Engineer: The target is a polymerase beta nucleotidyltransferase domain-containing protein from Thermoanaerobacterales: MNAAMIIREKKRNNLIDIGKKYSEIISNVLHPMCAIIIGSVARGDFNDSSDIDVILISDKIPINYKERMKLLYDYVFDAIEPKGYNTEEFKKLYFKNNPISIEAIEKGIVIYDDGIWDKLKKDILSGYVGEIQ

The starting nanobody is: EVQLLESGGGEVQPGGSLRLSCAASGFTISKVRMSWYRQAPGKQREWVSVIFLFDFTRYAESVKGRFTISRDNAKNTLYLQMSSLRAEDTAVYYCTSKLPNSEDDSDGRKYWGQGTLVTVKP

This is the structural model for those sequences.
Amino acid sequence: MNAAMIIREKKRNNLIDIGKKYSEIISNVLHPMCAIIIGSVARGDFNDSSDIDVILISDKIPINYKERMKLLYDYVFDAIEPKGYNTEEFKKLYFKNNPISIEAIEKGIVIYDDGIWDKLKKDILSGYVGEIQ
Amino acid sequence: EVQLLESGGGEVQPGGSLRLSCAASGFTISKVRMSWYRQAPGKQREWVSVIFLFDFTRYAESVKGRFTISRDNAKNTLYLQMSSLRAEDTAVYYCTSKLPNSEDDSDGRKYWGQGTLVTVKP
């Protein structure tokens, strides 16, 4: 591994650690939850201007949009950009071929998981869509 | 066309104050996340502050209590009121916006202004 690759990997790991810190803090109010980094940090094509896109999935996430946004952003620092979903919302995003859910499953970095992510991935990859059949 | 134009930078003594403006065109600032970043010479850009929907705000620890982000929806303009300025606040300040069609759109585009220079004399 050459020096340039080591430096870039260190930068990526620093961005991931920022996402992990955010996830640890907010998990105190959203447990059980999982958190997945997507976007340029997950793909590896980040630069100094990039957001740290963190997907939070928890059935404790408020349904009311204003309450949800306030909760997610009360803990924001640095370039954290949180997006939050309950498990049914996330499944529906995937069923509708939404880029966020596809990116999370295909290229996402799981940075926190209370056991939600494995079940959710199994449901999605096995074709489970709940009551929408 | 989306454009962001910063202004209000200049030279100031330590402890002084400045108000930066970011005039936005091509979108309505009240409906999106707007942020301030800064970049000192030879350093990486760093996040300063953000204002969200419903005017919720957050600040970097280094500026908390000294800087205030706000917006004037009638003028479609974002502000950063800076007070108790220090030498380490010397930087080019940029406003940014990310314009997703919805919260579900991971492909939202981030837009940057050209920056305005703030110099705090040592």

What does the site look like?

Analyst: The structures and binding effects here all come from computation, not measurement. Numbering runs sequentially along each chain, with no antibody scheme.

Binder R33, K98 and K110 meet an acidic patch of target D51, D53 and E81. In CDR2, binder F52, L53, F54 and F56 cover a helical surface of target Y65, K66, K70 and Y73. The nanobody's framework also contributes: W47 rests on target F77 and D78, while R45 and W112 meet target S49.

Engineer: How does R58Y+D105T fare?

Analyst: Binder R58 hydrogen-bonds to the backbone of target D74 and V76, while binder D105 grazes target I100. The candidate underperforms the start in silico, and no reliable pose emerges. Losing arginine's hydrogen bonds is a plausible cause, though the mutations aren't separated.

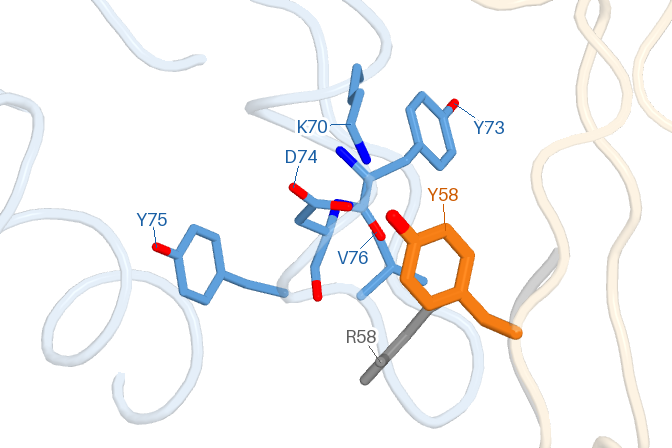
R58Y overlaid on the parent's pose, with the old side chain gray, the new one orange, and target residues including D74 and V76 blue. Dashes in these pictures mark polar contacts in a single prediction; the description keeps to bonds found in a majority of the models.

Engineer: What about K98R?

Analyst: Binder K98, in CDR3, forms salt bridges with target D51, D53 and E81. The mutation is predicted to stabilize the complex, so this becomes the parent, the design that further mutations build on. Arginine bridges target D51 and D53 and lies against D51, although it approaches the positive target K83. Its broad, flat charged group may fit the aspartates better.

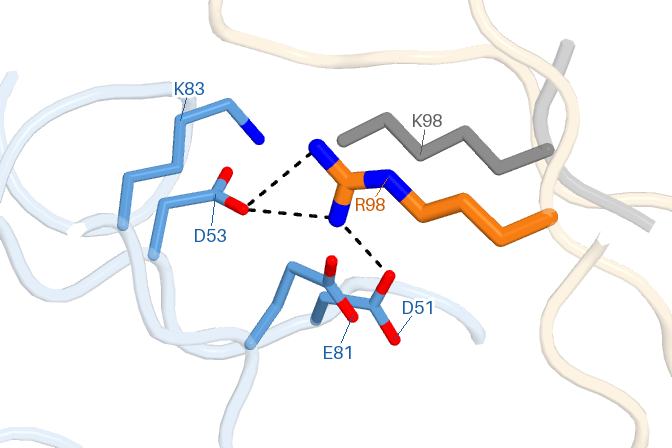
K98R among target D51, D53, E81 and K83.

Engineer: And R33V on that parent?

Analyst: Binder R33, in CDR1, now pairs with target E81 and hydrogen-bonds to the backbone of target I80. Valine is strongly disfavored by the calculation. Its contacts are uncertain, but a short nonpolar side chain can supply neither interaction, which probably explains the loss.

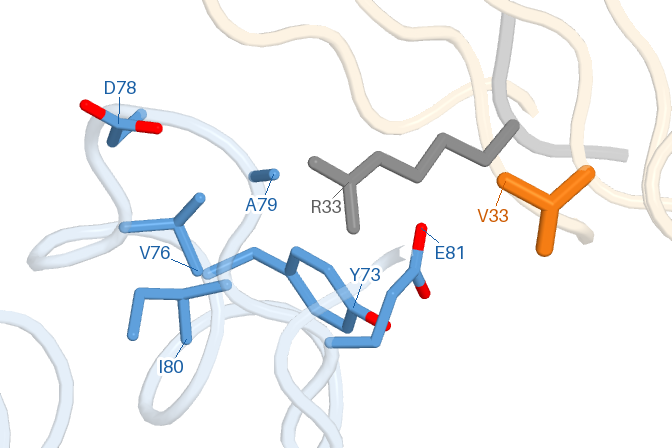
R33V near target Y73, I80 and E81.

Engineer: What happens with R33P+F52Y+D107Y?

Analyst: Binder R33 holds target I80 and E81, and binder F52 leans on target Y73. Binder D107 pairs with target R43, close to the negative target D53 and E103. This combination is predicted to destabilize the complex greatly. It has no dependable pose, and removing salt bridges may matter, but no single mutation can be blamed.

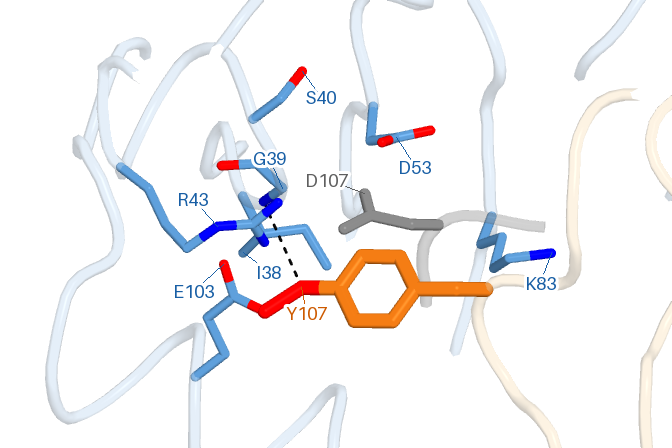
D107Y near target R43, D53 and E103.

Engineer: How about R33L+F52N+D105S?

Analyst: Binder R33 and F52 have those same partners, and binder D105 brushes target K83. The candidate underperforms badly in silico, leaving its placement unresolved. Leucine lacks arginine's charge and hydrogen-bond donors, so the problem may resemble that of R33V.

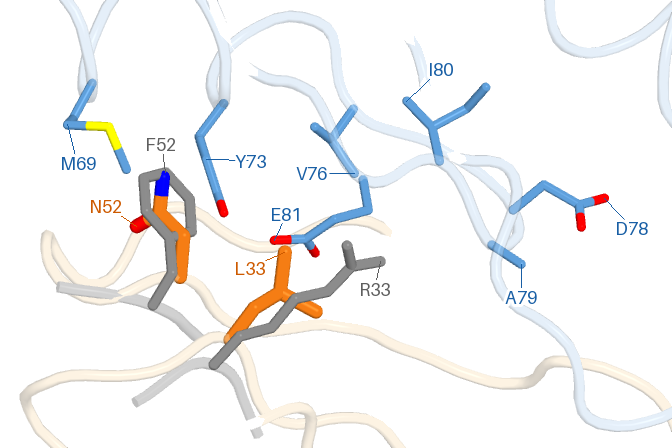
R33L+F52N near target Y73, I80 and E81.

Engineer: What does R33F do alone?

Analyst: It puts an aromatic ring where arginine bonds to target I80 and E81. The calculation strongly disfavors it and settles on no clear pose. Bulk apparently cannot replace those polar interactions.

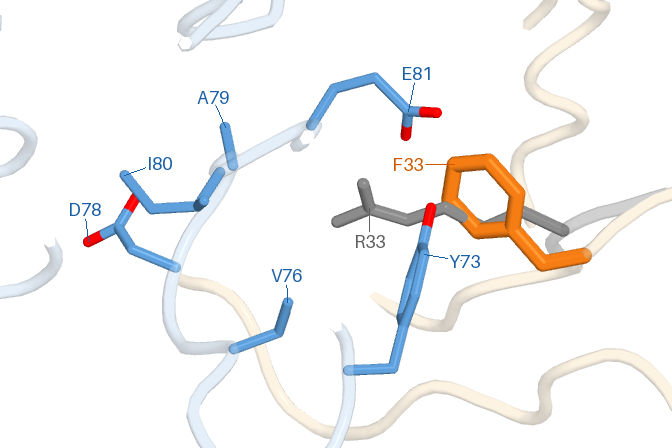
R33F overlaid on the parent's pose, near target Y73, I80 and E81.

Engineer: And R58S?

Analyst: Binder R58 lies against target D74 and bonds to the backbone there and at V76. Serine is predicted to destabilize the complex severely, with no trustworthy geometry. This isolates position 58 and suggests that arginine's reach and donors matter, since serine is probably too short to span the gap.

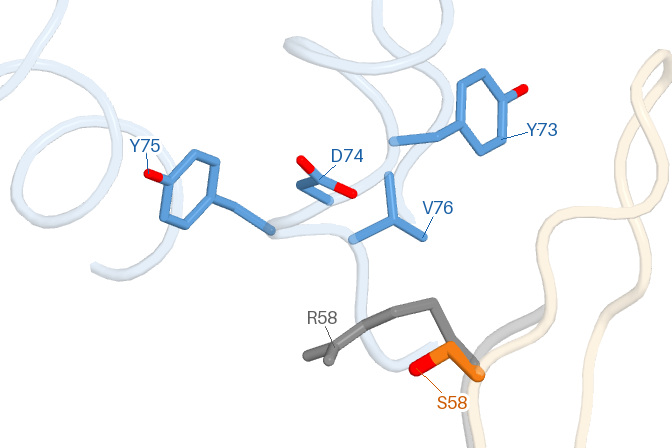
R58S overlaid on the parent's pose, beside target Y73, D74, Y75 and V76.

Engineer: What comes of D104S+S106V?

Analyst: Binder D104 rests on target P99, while binder S106 touches target I100 and hydrogen-bonds to target E103. The pair outperforms the parent in silico and is carried forward. Binder V106 nestles against target I38, P99, I100 and E103, binder S104 only skims target P99, and binder D107 gains a hydrogen bond to the backbone of target S40. Added nonpolar packing may outweigh the lost bond, though neither mutation is tested alone.

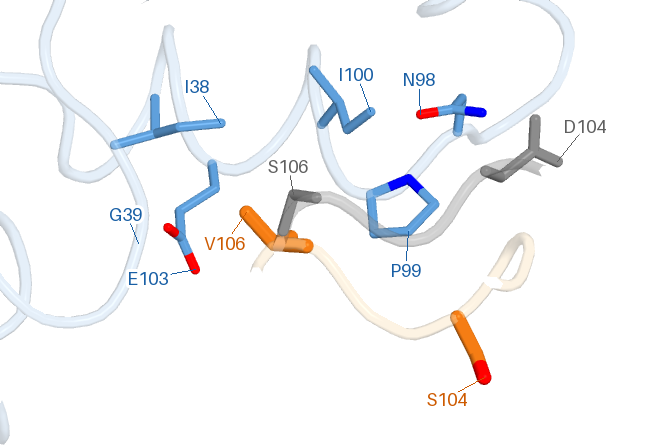
D104S+S106V beside target I38, P99, I100 and E103.

Engineer: How does R33H+F56Q+V106Y compare?

Analyst: Binder R33 engages target I80 and E81, binder F56 covers target M69 and K70, and binder V106 occupies the patch around target I100. The candidate is heavily disfavored by the calculation, and its contacts can't be assigned. Histidine may fall short, glutamine may cover less, and tyrosine may crowd the patch.

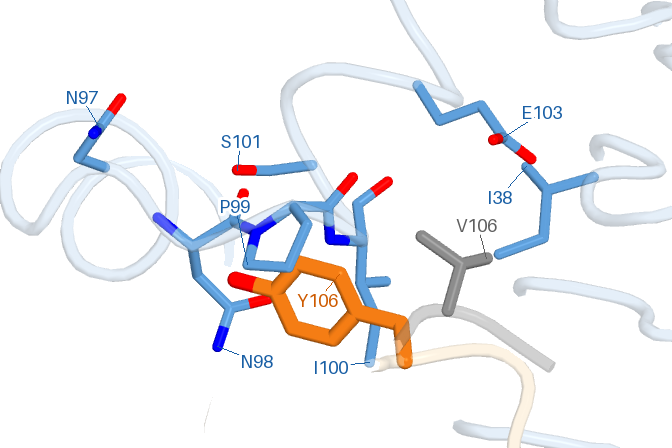
V106Y overlaid on the parent's pose, near target I38, P99, I100 and E103.

Engineer: What about R33Y?

Analyst: Again the parent's arginine bonds to target I80 and E81. Tyrosine underperforms by a wide margin in silico and yields no reliable pose. Its hydroxyl can donate a hydrogen bond, but a rigid neutral ring presumably cannot mimic a flexible cation.

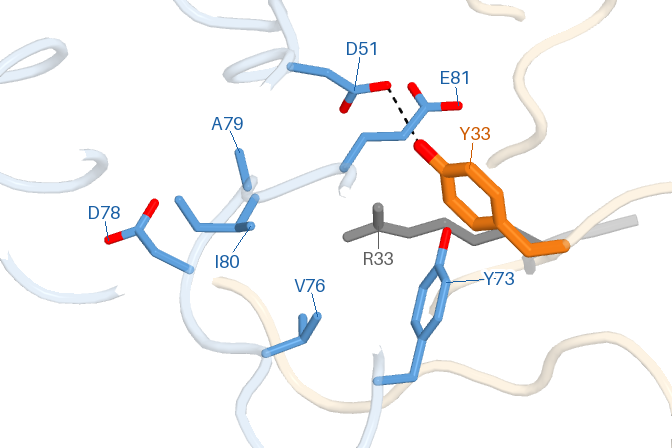
R33Y near target D51, Y73, I80 and E81.

Engineer: And R33N?

Analyst: The same bonds to target I80 and E81 are at stake. Asparagine is predicted to destabilize the complex, though less than valine or the aromatics tried alone. It makes only glancing contact with target Y73 and E81, and binder R98 stops packing against target E81. A small polar group may be easier to accommodate while still lacking reach.

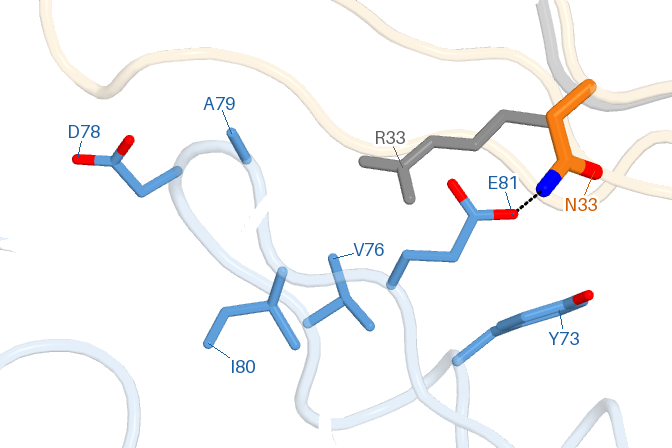
R33N near target Y73, I80 and E81.

Engineer: What happens with R98H+S104M+K110R?

Analyst: Binder R98 bridges target D51 and D53, and binder S104 grazes target P99. Binder K110 pairs with target D51 and bonds to the backbone of target S49. The calculation disfavors this set sharply, with no clear docking arrangement. Mostly neutral histidine may serve the acidic patch poorly, but the other mutations could contribute.

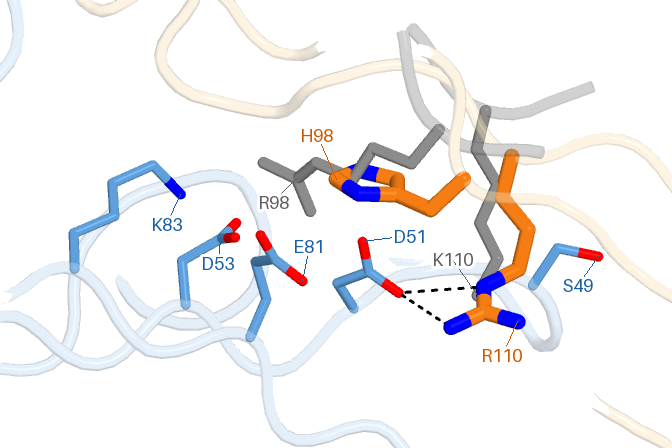
R98H+K110R near target S49, D51, D53 and E81.

Engineer: How about R33T+F52N+V106P?

Analyst: Binder R33 holds target I80 and E81, binder F52 contacts target Y73 and V76, and binder V106 meets target I38, P99, I100 and E103. In silico, the candidate greatly underperforms. Threonine scarcely reaches target Y73 and E81, asparagine retains target Y73, and proline keeps only target I100. Binder R58 adds contact with target Y75, apparently too little to offset the thinner interface.

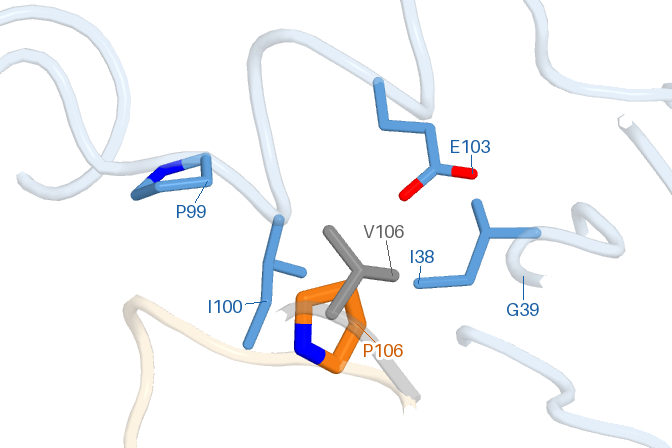
V106P beside target I38, P99, I100 and E103.

Engineer: And F52L+R98N?

Analyst: Binder F52 sits against target Y73 and V76, while binder R98 bridges target D51 and D53 and touches E81. The pair is predicted to destabilize the complex substantially. Without a dependable pose, my inference is that removing positive charge from the acidic patch hurts, as it may with R98H.

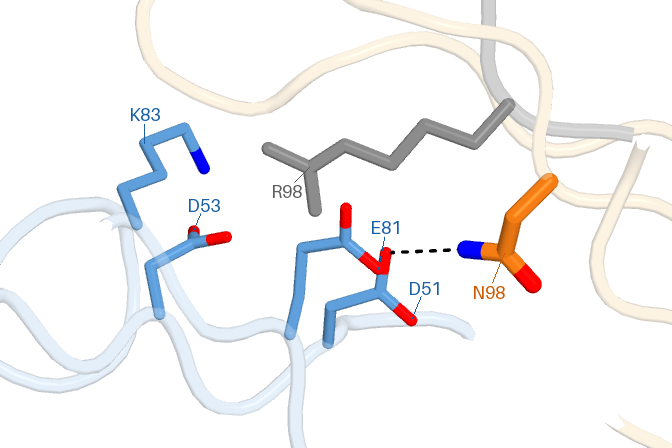
R98N among target D51, D53, E81 and K83.

Engineer: What does P100K do?

Analyst: Binder P100, in CDR3, has no consistent target contact. Lysine is favored by the calculation and joins the parent. Its own proximity to the positive target K83 doesn't explain that. Elsewhere, the salt bridge to target E81 passes from binder R33 to binder R98, which is no longer close to target K83. Binder W112 gains a hydrogen bond to target S49, and binder R58 contacts target Y75. Replacing proline may let the loop settle differently.

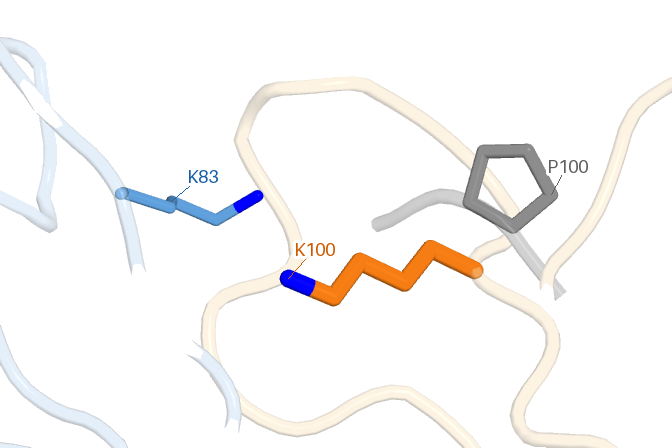
P100K near target K83, with the old binder overlaid on the new pose.

Engineer: How does R58K+S104Y+V106P fare?

Analyst: Binder R58 grips the backbone of target D74 and V76, binder S104 brushes target P99, and binder V106 rests on target P99, I100 and E103. The candidate underperforms severely in silico, with its pose unresolved. Lysine keeps the charge but may miss arginine's hydrogen-bond geometry, although either CDR3 mutation could also be responsible.

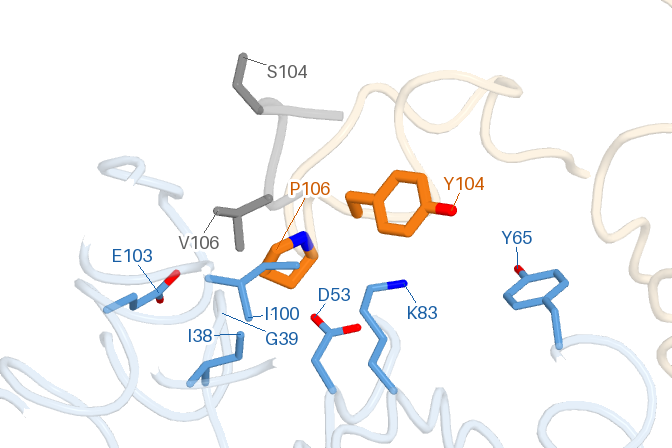
S104Y+V106P near target I38, K83, I100 and E103.

Engineer: What about F52N+L53D+S104D?

Analyst: Binder F52 lies on target Y73, binder L53 lies on target Y65, and binder S104 skims target P99. The combination is predicted to stabilize the complex and becomes the parent. Binder N52 still touches target Y73, binder D53 has no lasting contact, and the restored binder D104 hydrogen-bonds to target N98. Target Y73 gains hydrogen bonds from binder R33 and, at its backbone, binder R58.

A smaller residue at 52 may give those arginines room, but no mutation earns separate credit. The earlier candidates with F52N also replace binder R33, which may account for their losses.

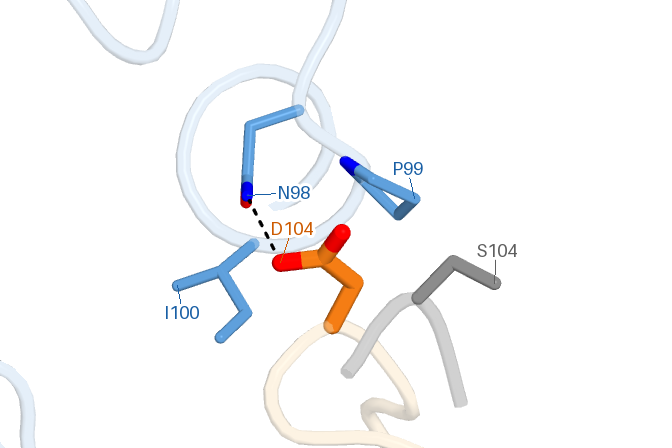
S104D beside target N98, P99 and I100.

Engineer: Which design is best overall?

Analyst: That candidate, which carries F52N+L53D+K98R+P100K+S106V and far outperforms the start in silico. Its interface is confidently modelled, and binder K100 now forms a salt bridge with target E81.

Its sequence is: EVQLLESGGGEVQPGGSLRLSCAASGFTISKVRMSWYRQAPGKQREWVSVINDFDFTRYAESVKGRFTISRDNAKNTLYLQMSSLRAEDTAVYYCTSRLKNSEDDVDGRKYWGQGTLVTVKP

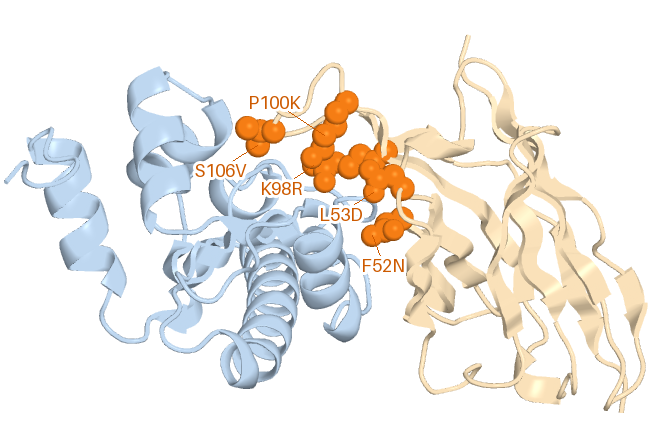
The final complex, with the target pale blue, the binder pale orange and side chains that differ from the start as orange spheres.

Engineer: So what does this target want from a binder?

Analyst: The predictions favor long, positive side chains facing target D51, D53 and E81, supplied by binder R98, K100 and K110. They also favor arginine at binder 33 and 58, reaching the target backbone at I80 and around D74. Single mutations support positions 33, 58, 98 and 100 most directly.

Around that core, the favored design keeps binder F54 and F56 on the target helix around K66 and M69, binder W47 on target F77, and binder R45 and W112 at target S49. It places a compact nonpolar valine at binder 106 against target P99 and I100, and aspartates at binder 104 and 107 toward target N98 and R43. Binder 52 and 53 need not be hydrophobic, at least in this combination.

The predictions argue against short or aromatic replacements for binder R33, and against shortening binder R58. More tentatively, because the evidence comes from combined mutations, they disfavor neutral residues at binder 98 and proline or a bulky ring at binder 106.